# Nanobody mutations against a VapC family toxin

The target is a type II toxin-antitoxin system VapC family toxin from Bacteroidota.

Target sequence: MNGIDLQAFCDTNIAIYLLSGDEHLAELLQGMDTKLSFITELELLSKPNITPGETVKTKAFINQCTVVDISPAIKKKVIEIRLKMKIKLPDAIIAASAITLGLPIITADKQFEKIPGLSAIIVNR

Starting nanobody, numbered sequentially along the chain: EVQLQASGGGFVQPGGSLRLSCAASGATSGIIAMGWFRQAPGKEREFVSAINSKNGKIHYYADSVKGRFTISRDNSKNTVYLQMNSLRAEDTATYYCAWALWRNLWSDFDYWGQGTQVTVSS

Predicted structure:
Amino acid sequence: MNGIDLQAFCDTNIAIYLLSGDEHLAELLQGMDTKLSFITELELLSKPNITPGETVKTKAFINQCTVVDISPAIKKKVIEIRLKMKIKLPDAIIAASAITLGLPIITADKQFEKIPGLSAIIVNR
Amino acid sequence: EVQLQASGGGFVQPGGSLRLSCAASGATSGIIAMGWFRQAPGKEREFVSAINSKNGKIHYYADSVKGRFTISRDNSKNTVYLQMNSLRAEDTATYYCAWALWRNLWSDFDYWGQGTQVTVSS
């Protein structure tokens, strides 16, 4: 069990549930190397009426994750996904990032199961 | 469970320096960040600086204090320091140390000290 870090992306909603105190998700993700898209980072830090305390704690959480920025490879994958299926741009960026890095995504949104080349771990909320 | 005592405030001229200390007692498990806030009379409390609990090399600073203030800690004493250099009149405030638990991160910091007064005037 120890000595192997599982790596996975979390979509923005999963990250929101963690920040709001979801203990089951915290236990599930304990010990994982969590990846976040830069889109998720932006959405978490731009929460309406976010306080200075929430901002620092959110940054501390993000600093424990690996934030994946946009890249030429990810842009190409976003275009490929959106030419083949109807998906919102932020979700396509997150999916493309996971595909490009060869990692699964943890999500409550079943649309991710339909994206070719993406391994999705669906969690109930 | 954590009790925080801030100290080191005082009167100083513009351009001067002060070092604030925040000593913690009690149980300290589950802390993600430790830091400083300040509040001037008639103004809202504002963030000053924080240090990441797991990686003490990660520091956070408000833009208004970057380059002038340095946060640090002494893990053997459960103490966090704020070195304040090049002080200005607008730095005059009550400074509060605060510690945050890992859980429920979209809430305020969890433990707060009494505060220590910093007054910068000529």
């Amino acid at each position: 069990m120890n000595g192997i870090d599982l790596q996975a992306f979390c979509d923005t909603n999963i990250a929101i549930y963690l920040l709001s105190g979801d203990e089951h998700l915290a236990e599930l993700l304990q010990g994982m190397d969590t990846k976040l898209s830069f889109i998720t980072e932006l959405e978490l830090l731009s929460k309406p009426n976010i306080t200075p305390g929430e901002t620092v704690k959110t940054k501390a959480f993000i600093n424990q994750c690996t934030v994946v920025d946009i890249s030429p490879a990810i842009k190409k994958k976003v275009i490929e996904i959106r030419l083949k299926m109807k998906i919102k741009l932020p979700d396509a960026i997150i999916a493309a990032s996971a595909i490009t890095l060869g990692l699964p995504i943890i999500t409550a949104d079943k649309q991710f199961e339909k994206i070719p080349g993406l391994s999705a771990i669906i969690v109930n909320r | 469970e954590v009790q925080l005592q801030a100290s080191g405030g005082g009167f100083v001229q513009p351009g001067g320096s002060l070092r604030l200390s925040c000593a913690a007692s009690g149980a300290t498990s589950g802390i993600i960040a430790m830091g400083w806030f300040r509040q001037a009379p008639g103004k809202e409390r504002e963030f000053v600086s924080a240090i990441n609990s797991k990686n003490g090399k990660i520091h956070y600073y408000a833009d208004s204090v970057k380059g002038r203030f340095t946060i640090s800690r002494d893990n053997s004493k459960n103490t966090v320091y704020l070195q304040m250099n090049s002080l200005r009149a607008e730095d005059t405030a009550t400074y509060y140390c605060a510690w945050a638990l890992w859980r429920n991160l979209w809430s305020d910091f969890d433990y707060w000290g009494q505060g220590t007064q910093v007054t910068v005037s000529s």

All structures and binding outcomes here are model predictions, not measurements.

## Variant 1: p.Leu105Tyr

With p.Leu105Tyr in CDR3, the binder is predicted to be looser than the parent sequence, which for now is the starting nanobody. The binder's Leu105 rests against target Leu19, Lys57 and Phe61, and forms a backbone hydrogen bond with Leu19. The variant has no reliable pose. Tyrosine's larger, rigid ring may fit poorly in this arrangement of the loop.

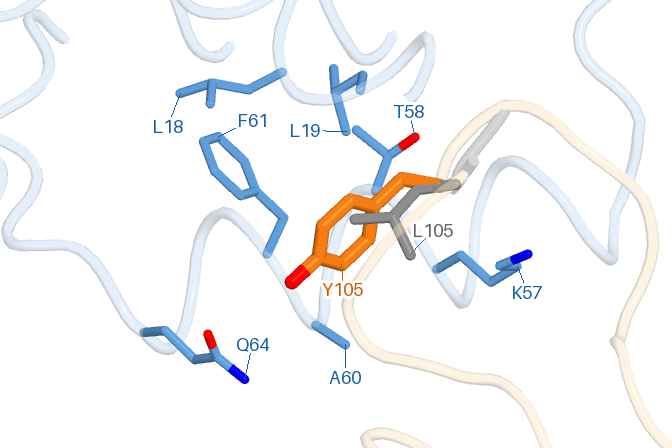
The p.Leu105Tyr site near target Leu19, Lys57 and Phe61, with the old side chain gray, the new one orange and target residues blue. Only one of the repeated predictions is pictured each time, with dashes for its possible hydrogen bonds; only those that persist from model to model count as bonds in the text.

## Variant 2: p.Leu105Ser, p.Asp108Arg

The predicted effect of p.Leu105Ser with p.Asp108Arg is strongly unfavorable for binding. No dependable placement emerges. Serine removes most of leucine's nonpolar surface, while arginine brings positive charge to a CDR3 position that hydrogen-bonds through the backbone with target Lys57. Either could be costly.

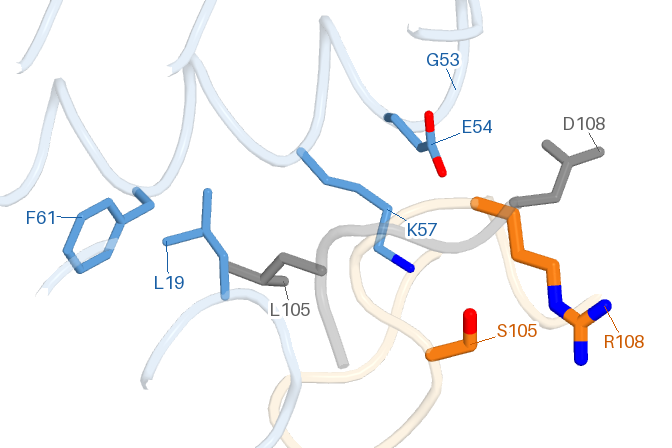
The p.Leu105Ser and p.Asp108Arg variant laid onto the parent pose, near target Leu19, Glu54, Lys57 and Phe61.

## Variant 3: p.Ala50Asn, p.Asn104Asp

Grafting p.Ala50Asn and p.Asn104Asp onto the parent sequence is expected to loosen its grip greatly. The binder's Ala50, in CDR2, only grazes target Val56, and its Asn104 has a backbone hydrogen bond with target Lys57. The variant's pose is uncertain. A larger polar group may be awkward beside valine, but its effect cannot be separated from that of the new charge at 104.

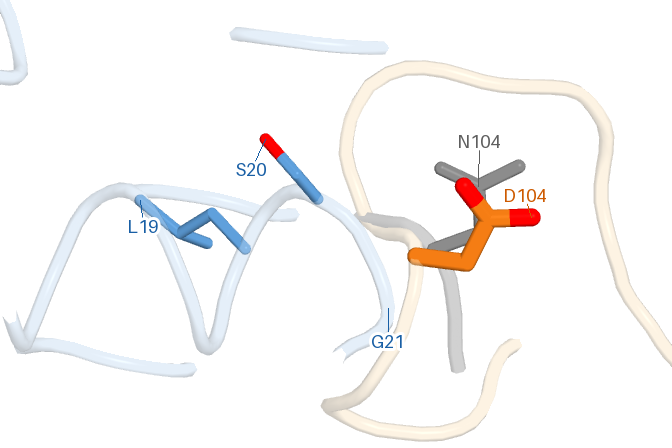
The p.Asn104Asp site with target Leu19, Ser20 and Gly21.

## Variant 4: p.Asn52Asp

With p.Asn52Asp in CDR2, the binder is predicted to be tighter than the parent sequence. The asparagine only brushes target Ala60 and Asn63, whereas the aspartate hydrogen-bonds to Asn63. A carboxylate is a good acceptor for an amide, which may explain the gain.

The binder's Ile32 also gains contact with target Lys57. Meanwhile, binder Tyr60, Trp106 and Ser107 lose hydrogen bonds to target Asn63, Leu19 and Lys57, respectively. This variant becomes the parent sequence.

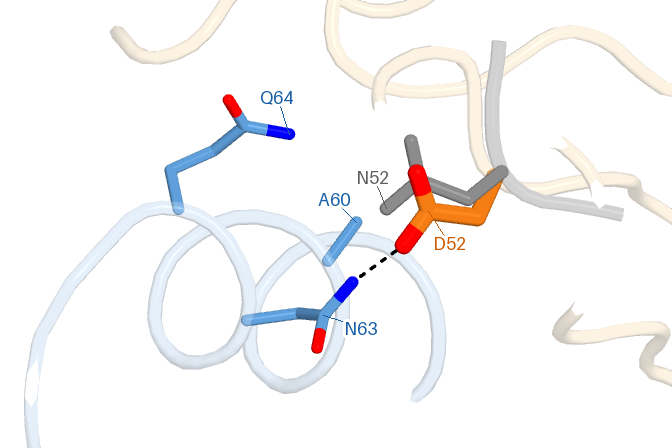
The p.Asn52Asp site with target Ala60, Asn63 and Gln64.

## Variant 5: p.Ile32Val, p.Leu105Ile, p.Asp108Ser

Together, p.Ile32Val, p.Leu105Ile and p.Asp108Ser are predicted to be unfavorable for binding. In CDR1, the shorter valine keeps target Ala60 and Gln64 but no longer reaches Lys57 or Phe61. The binder's Ile105 also loses Phe61, and its Lys54 leaves target Gln64. Binder Ser108 retains the backbone bond with target Lys57. Poorer coverage of the Phe61 ring is a plausible cause, so the parent sequence stays.

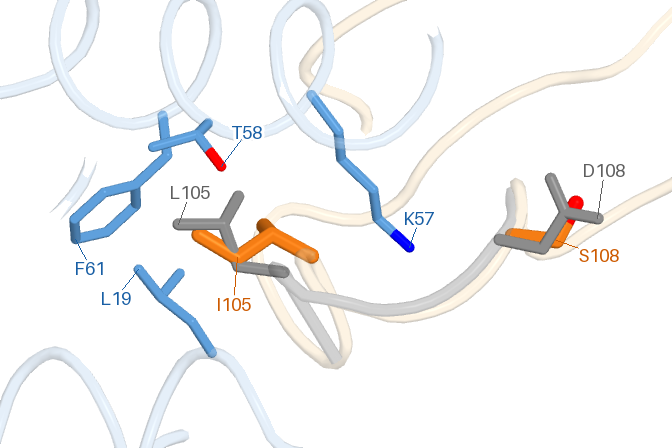
The p.Leu105Ile and p.Asp108Ser sites with target Leu19, Lys57, Thr58 and Phe61.

## Variant 6: p.Leu105Tyr

Grafting p.Leu105Tyr onto the Asp52 parent sequence is expected to weaken its grip. Here the leucine nestles against target Leu19, Lys57, Thr58 and Phe61, and tyrosine again yields no trustworthy pose. The change in CDR2 apparently does not help CDR3 accommodate the ring.

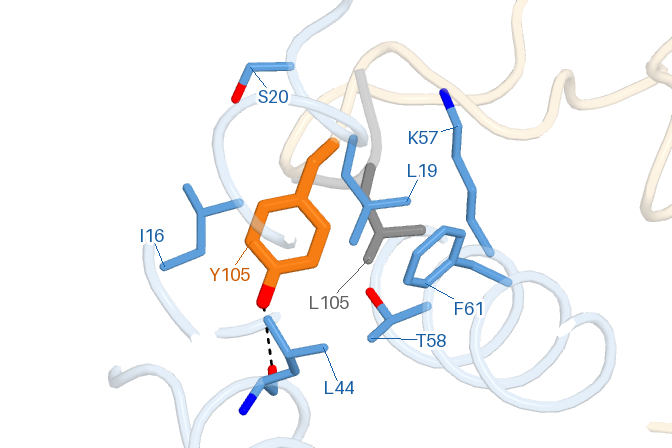
The p.Leu105Tyr site with target Ile16, Leu19, Leu44, Lys57 and Phe61.

## Variant 7: p.Ala100Val, p.Asp110Glu

With p.Ala100Val and p.Asp110Glu, the binder is predicted to be much looser than the parent sequence. Both CDR3 positions engage target Lys57, the alanine by nonpolar contact and the aspartate by a salt bridge. The variant cannot be placed with confidence. These mutations preserve chemistry but add size, which suggests little spare room at one or both positions.

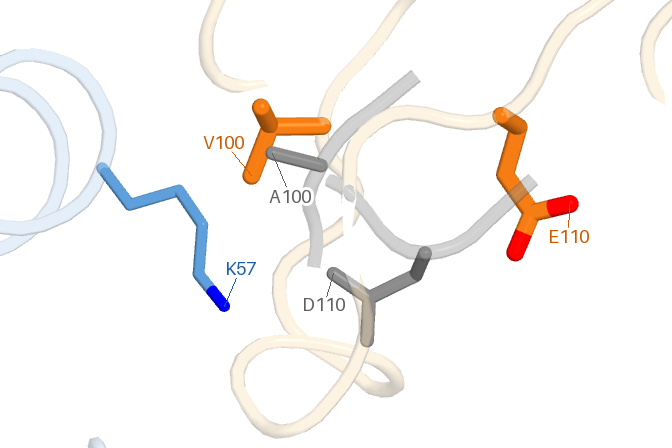
The p.Ala100Val and p.Asp110Glu sites with target Lys57.

## Variant 8: p.Ala33Trp, p.Leu101Ile, p.Phe109Trp

The computed effect of p.Ala33Trp, p.Leu101Ile and p.Phe109Trp is strongly unfavorable for binding. The binder's Ala33 and Leu101 lightly touch target Ala60 and Lys57, respectively, and its Phe109 lies on target Gly53. No reliable pose results. Glycine lets a ring lie close to a helix, but the bulkier tryptophans may crowd this surface or disturb the binder's loops.

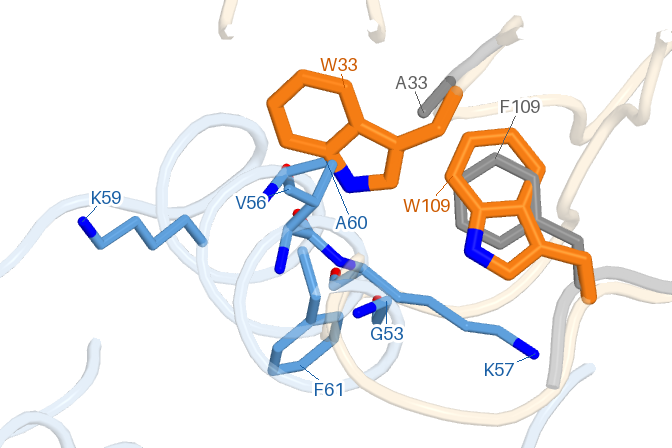
The p.Ala33Trp and p.Phe109Trp sites laid onto the parent pose, near target Gly53, Val56, Lys57 and Ala60.

## Variant 9: p.Ile32Leu, p.Asn104His, p.Asp108Pro

Grafting p.Ile32Leu, p.Asn104His and p.Asp108Pro onto the parent sequence is predicted to loosen its grip. The binder's Ile32 covers target Lys57, Ala60, Phe61 and Gln64. Its Asn104 hydrogen-bonds with target Leu19, Gly21 and Lys57, and its Asp108 with Lys57. The variant's placement is unresolved. Leucine branches differently, histidine adds bulk and proline restricts the backbone, so any of them could upset the fit.

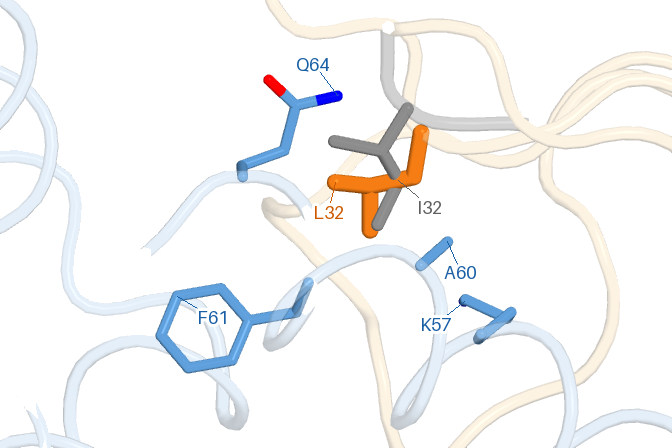
The p.Ile32Leu site with target Lys57, Ala60, Phe61 and Gln64.

## Variant 10: p.Ser29Val, p.Ile58Phe

With p.Ser29Val and p.Ile58Phe, the binder is predicted to be on par with the parent sequence. Position 29 in CDR1 makes no lasting target contact with either side chain. In CDR2, phenylalanine lies more fully against target Asn63 than isoleucine does, and binder Ser107 regains its backbone bond with target Lys57.

However, binder Asp52 loses its bond to Asn63, and binder Asp110 loses its salt bridge. Gains and losses may cancel, and neither mutation is kept.

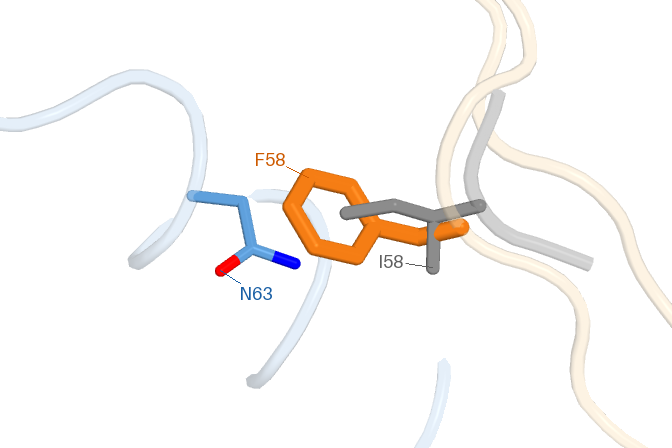
The p.Ile58Phe site with target Asn63.

## Variant 11: p.Asn104Ser

The predicted effect of p.Asn104Ser is neutral for binding. Serine keeps the backbone bond with target Lys57 and trades the bonds to Leu19 and Gly21 for one to Leu18. In the binder's framework, Phe37 gains contact with target Gly53, and Tyr60 again bonds to target Asn63. Position 104 seems to work largely through backbone interactions, which a small polar residue can preserve. The parent sequence is unchanged.

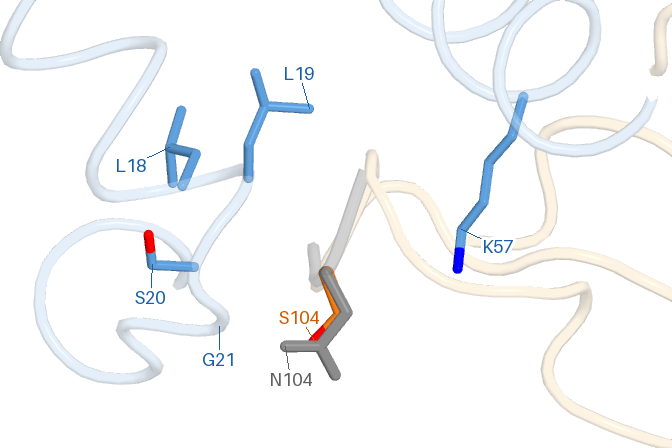
The p.Asn104Ser site with target Leu18, Leu19, Gly21 and Lys57.

## Variant 12: p.Ala50Met, p.Arg103Gly, p.Leu105Glu

Grafting p.Ala50Met, p.Arg103Gly and p.Leu105Glu onto the parent sequence is expected to weaken its grip severely. No credible pose is found. Methionine adds bulk near target Val56, while glycine removes the arginine's salt bridge with target Glu23 and makes CDR3 more flexible. Glutamate brings charge to a position flanked by target Leu19 and Phe61, which is probably costly, though its share is unknown.

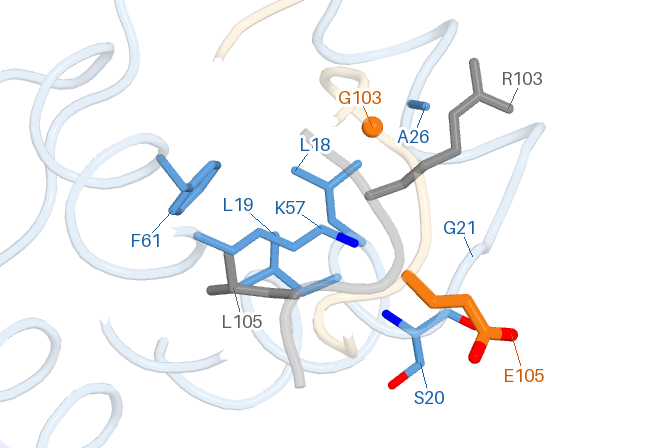
The p.Leu105Glu and p.Arg103Gly sites laid onto the parent pose, near target Leu19, Gly21, Lys57 and Phe61.

## Variant 13: p.Ala33Asp, p.Asn104Leu

With p.Ala33Asp and p.Asn104Leu, the binder is predicted to be far looser than the parent sequence. Its position on the target is uncertain. Aspartate places charge near the methyl group of target Ala60, and leucine cannot supply a side-chain hydrogen bond to the backbone of target Gly21. Since serine does without that bond, its loss alone is an unlikely explanation.

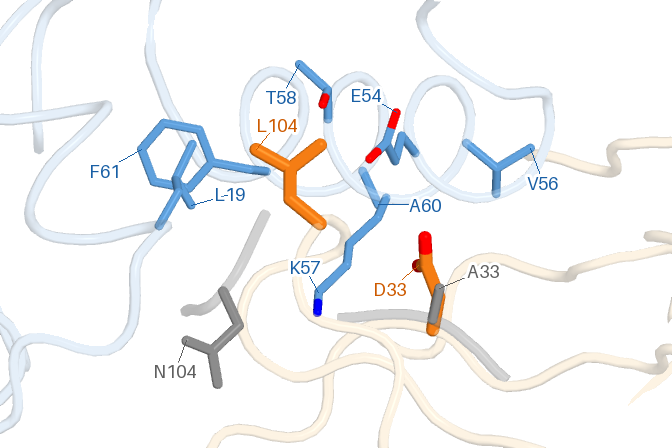
The p.Asn104Leu and p.Ala33Asp variant laid onto the parent pose, near target Leu19, Lys57 and Ala60.

## Variant 14: p.Trp102Asn, p.Arg103Lys

The predicted effect of p.Trp102Asn with p.Arg103Lys is favorable for binding. In CDR3, the tryptophan leans on target Leu18 and Ala26, whereas asparagine only skims Phe61. The new lysine keeps the backbone bond with target Lys57 but lacks arginine's salt bridge to target Glu23. These contacts do not explain the gain, though they suggest that the Glu23 and Ala26 edge is dispensable. Both mutations enter the parent sequence.

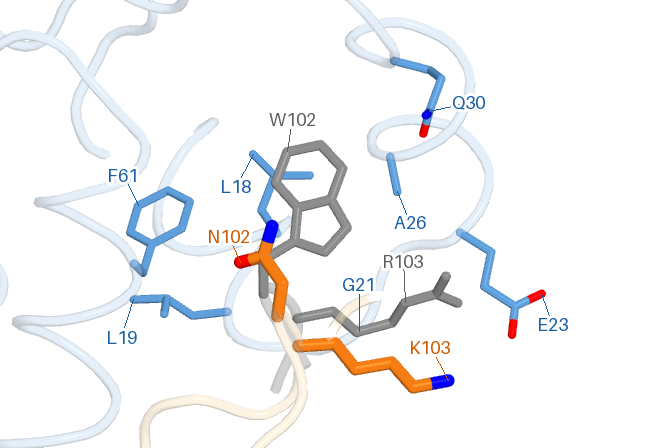
The p.Arg103Lys and p.Trp102Asn sites with target Leu18, Glu23, Ala26 and Phe61.

## Variant 15: p.Leu105Tyr

Grafting p.Leu105Tyr onto this parent sequence is predicted to loosen its grip. This time a pose is resolved, and tyrosine reproduces leucine's contacts with target Leu19, Lys57 and Phe61. Binder Trp106 gains a hydrogen bond to target Thr58, and binder Ser107 gains bonds to target Lys57.

Yet the binder's Ile32 loses target Lys57, Phe61 and Gln64. A ring in leucine's place may displace CDR1, costing more than the new bonds repay. Leu105 stays.

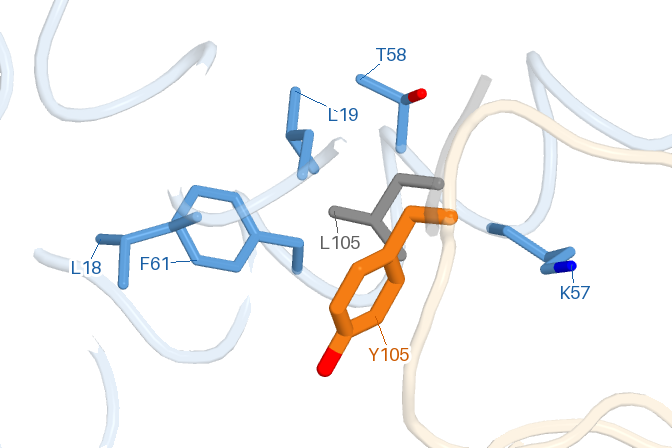
The p.Leu105Tyr site with target Leu19, Lys57, Thr58 and Phe61.

## Variant 16: p.Ala33Gly, p.Asn104Leu

With p.Ala33Gly and p.Asn104Leu, the binder is predicted to be much looser than the parent sequence. The binder's Ala33 grazes target Val56 and Ala60, and its Asn104 makes backbone bonds with target Leu19 and Lys57. The variant has no dependable pose. Glycine may relax CDR1, or leucine may disfavor the CDR3 shape. Both Leu104 variants also change position 33, so the cause stays open.

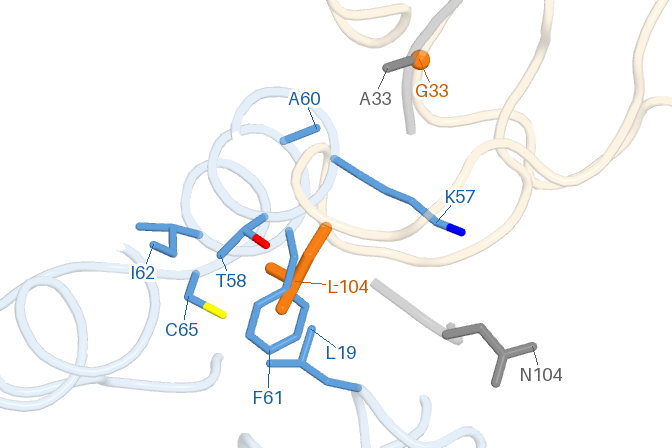
The p.Asn104Leu and p.Ala33Gly variant laid onto the parent pose, near target Leu19, Lys57, Ala60 and Phe61.

## Variant 17: p.Asn102Tyr, p.Asn104Asp, p.Leu105Tyr

Together, p.Asn102Tyr, p.Asn104Asp and p.Leu105Tyr are predicted to be favorable for binding. The binder's Tyr102 covers target Leu19 and Phe61 and hydrogen-bonds to Gln64. Its Tyr105 moves to target Ile16, Leu19, Leu44 and Lys47, with backbone hydrogen bonds involving Ser20 and Lys47 and a bond to the backbone of Leu44. Binder Asp104 keeps its backbone bond with target Lys57, while binder Lys103 switches from Lys57 to Leu19.

Elsewhere, binder Ile58 settles against target Asn63 and binder Ser107 bonds with target Lys57. Binder Asp52 loses its bond to Asn63, and binder Ile32 leaves target Gln64.

The likely lesson is that context matters. With Tyr102 covering Phe61, Tyr105 can occupy a different site that suits both its ring and its hydroxyl. No single mutation can claim the gain, and all three join the parent sequence.

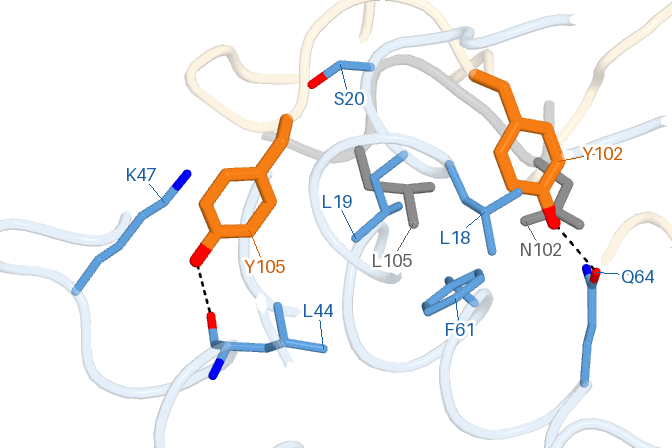
The p.Leu105Tyr and p.Asn102Tyr sites with target Leu19, Leu44, Lys47, Phe61 and Gln64.

## Variant 18: p.Ile58Ser, p.Lys103Arg

Grafting p.Ile58Ser and p.Lys103Arg onto the parent sequence is expected to leave its grip about unchanged. Serine retains only a light touch on target Asn63, and binder Phe109 loses target Val56. Arginine makes the same backbone bond with target Leu19 as lysine, consistent with either basic side chain serving here. Neither mutation is kept.

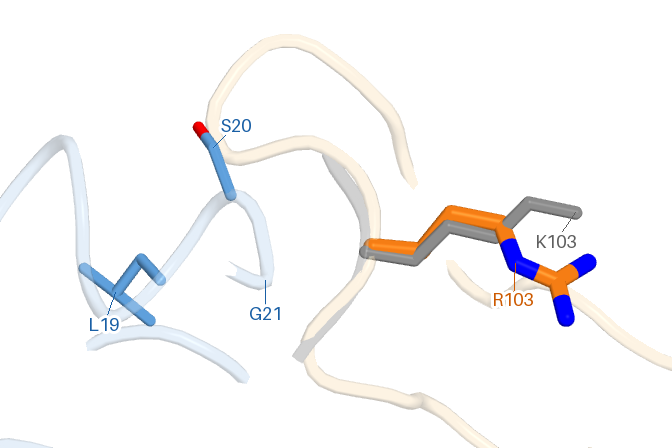
The p.Lys103Arg site with target Leu19, Ser20 and Gly21.

## The resulting design

The best design is variant 17, which has a confidently modelled interface and is predicted to bind far better than the starting nanobody. Its net mutations are p.Asn52Asp, p.Trp102Tyr, p.Arg103Lys, p.Asn104Asp and p.Leu105Tyr.

Final sequence: EVQLQASGGGFVQPGGSLRLSCAASGATSGIIAMGWFRQAPGKEREFVSAIDSKNGKIHYYADSVKGRFTISRDNSKNTVYLQMNSLRAEDTATYYCAWALYKDYWSDFDYWGQGTQVTVSS

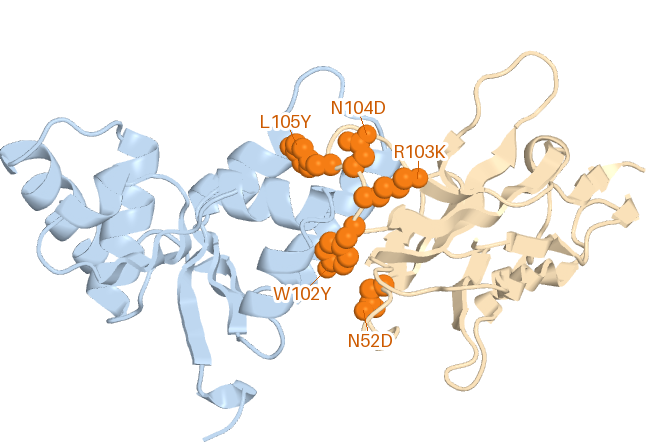
The final complex, with the target pale blue, the binder pale orange and side chains that differ from the start as orange spheres.

## What the target wants from a binder

The predictions favor nonpolar coverage of target Leu19 and Phe61, with polar groups at the margins. Binder Tyr102 provides both, helped at Phe61 by Ile32, while Tyr105 reaches target Ile16, Leu44 and Lys47. Tyrosine at 105 is favored only in the company of Tyr102 and Asp104. Otherwise, leucine is preferred.

Target Lys57 appears to be the polar anchor. The favored arrangement surrounds it with a small Ala100, a salt bridge from Asp110 and backbone hydrogen bonds involving binder positions 104, 107 and 108. Small polar or acidic residues can serve at 104, depending on their neighbors.

From target Pro52 to Asn63, binder Phe37, Phe47, Tyr60 and Phe109 supply aromatic surface, and Tyr60 also bonds to Asn63. Aspartate is favored over asparagine at binder position 52, although its own bond to Asn63 does not persist. Binder positions 29, 58 and 103 appear more tolerant.

The predictions discourage replacing binder Ala33 or Ala50, enlarging residues 100, 109 or 110, and placing leucine at 104, serine or glutamate at 105, or arginine or proline at 108. These warnings all come from combined mutations, so each is provisional. Overall, the models favor a CDR3 whose side chains fit together around target Leu19, Lys57 and Phe61 while leaving CDR1 in contact.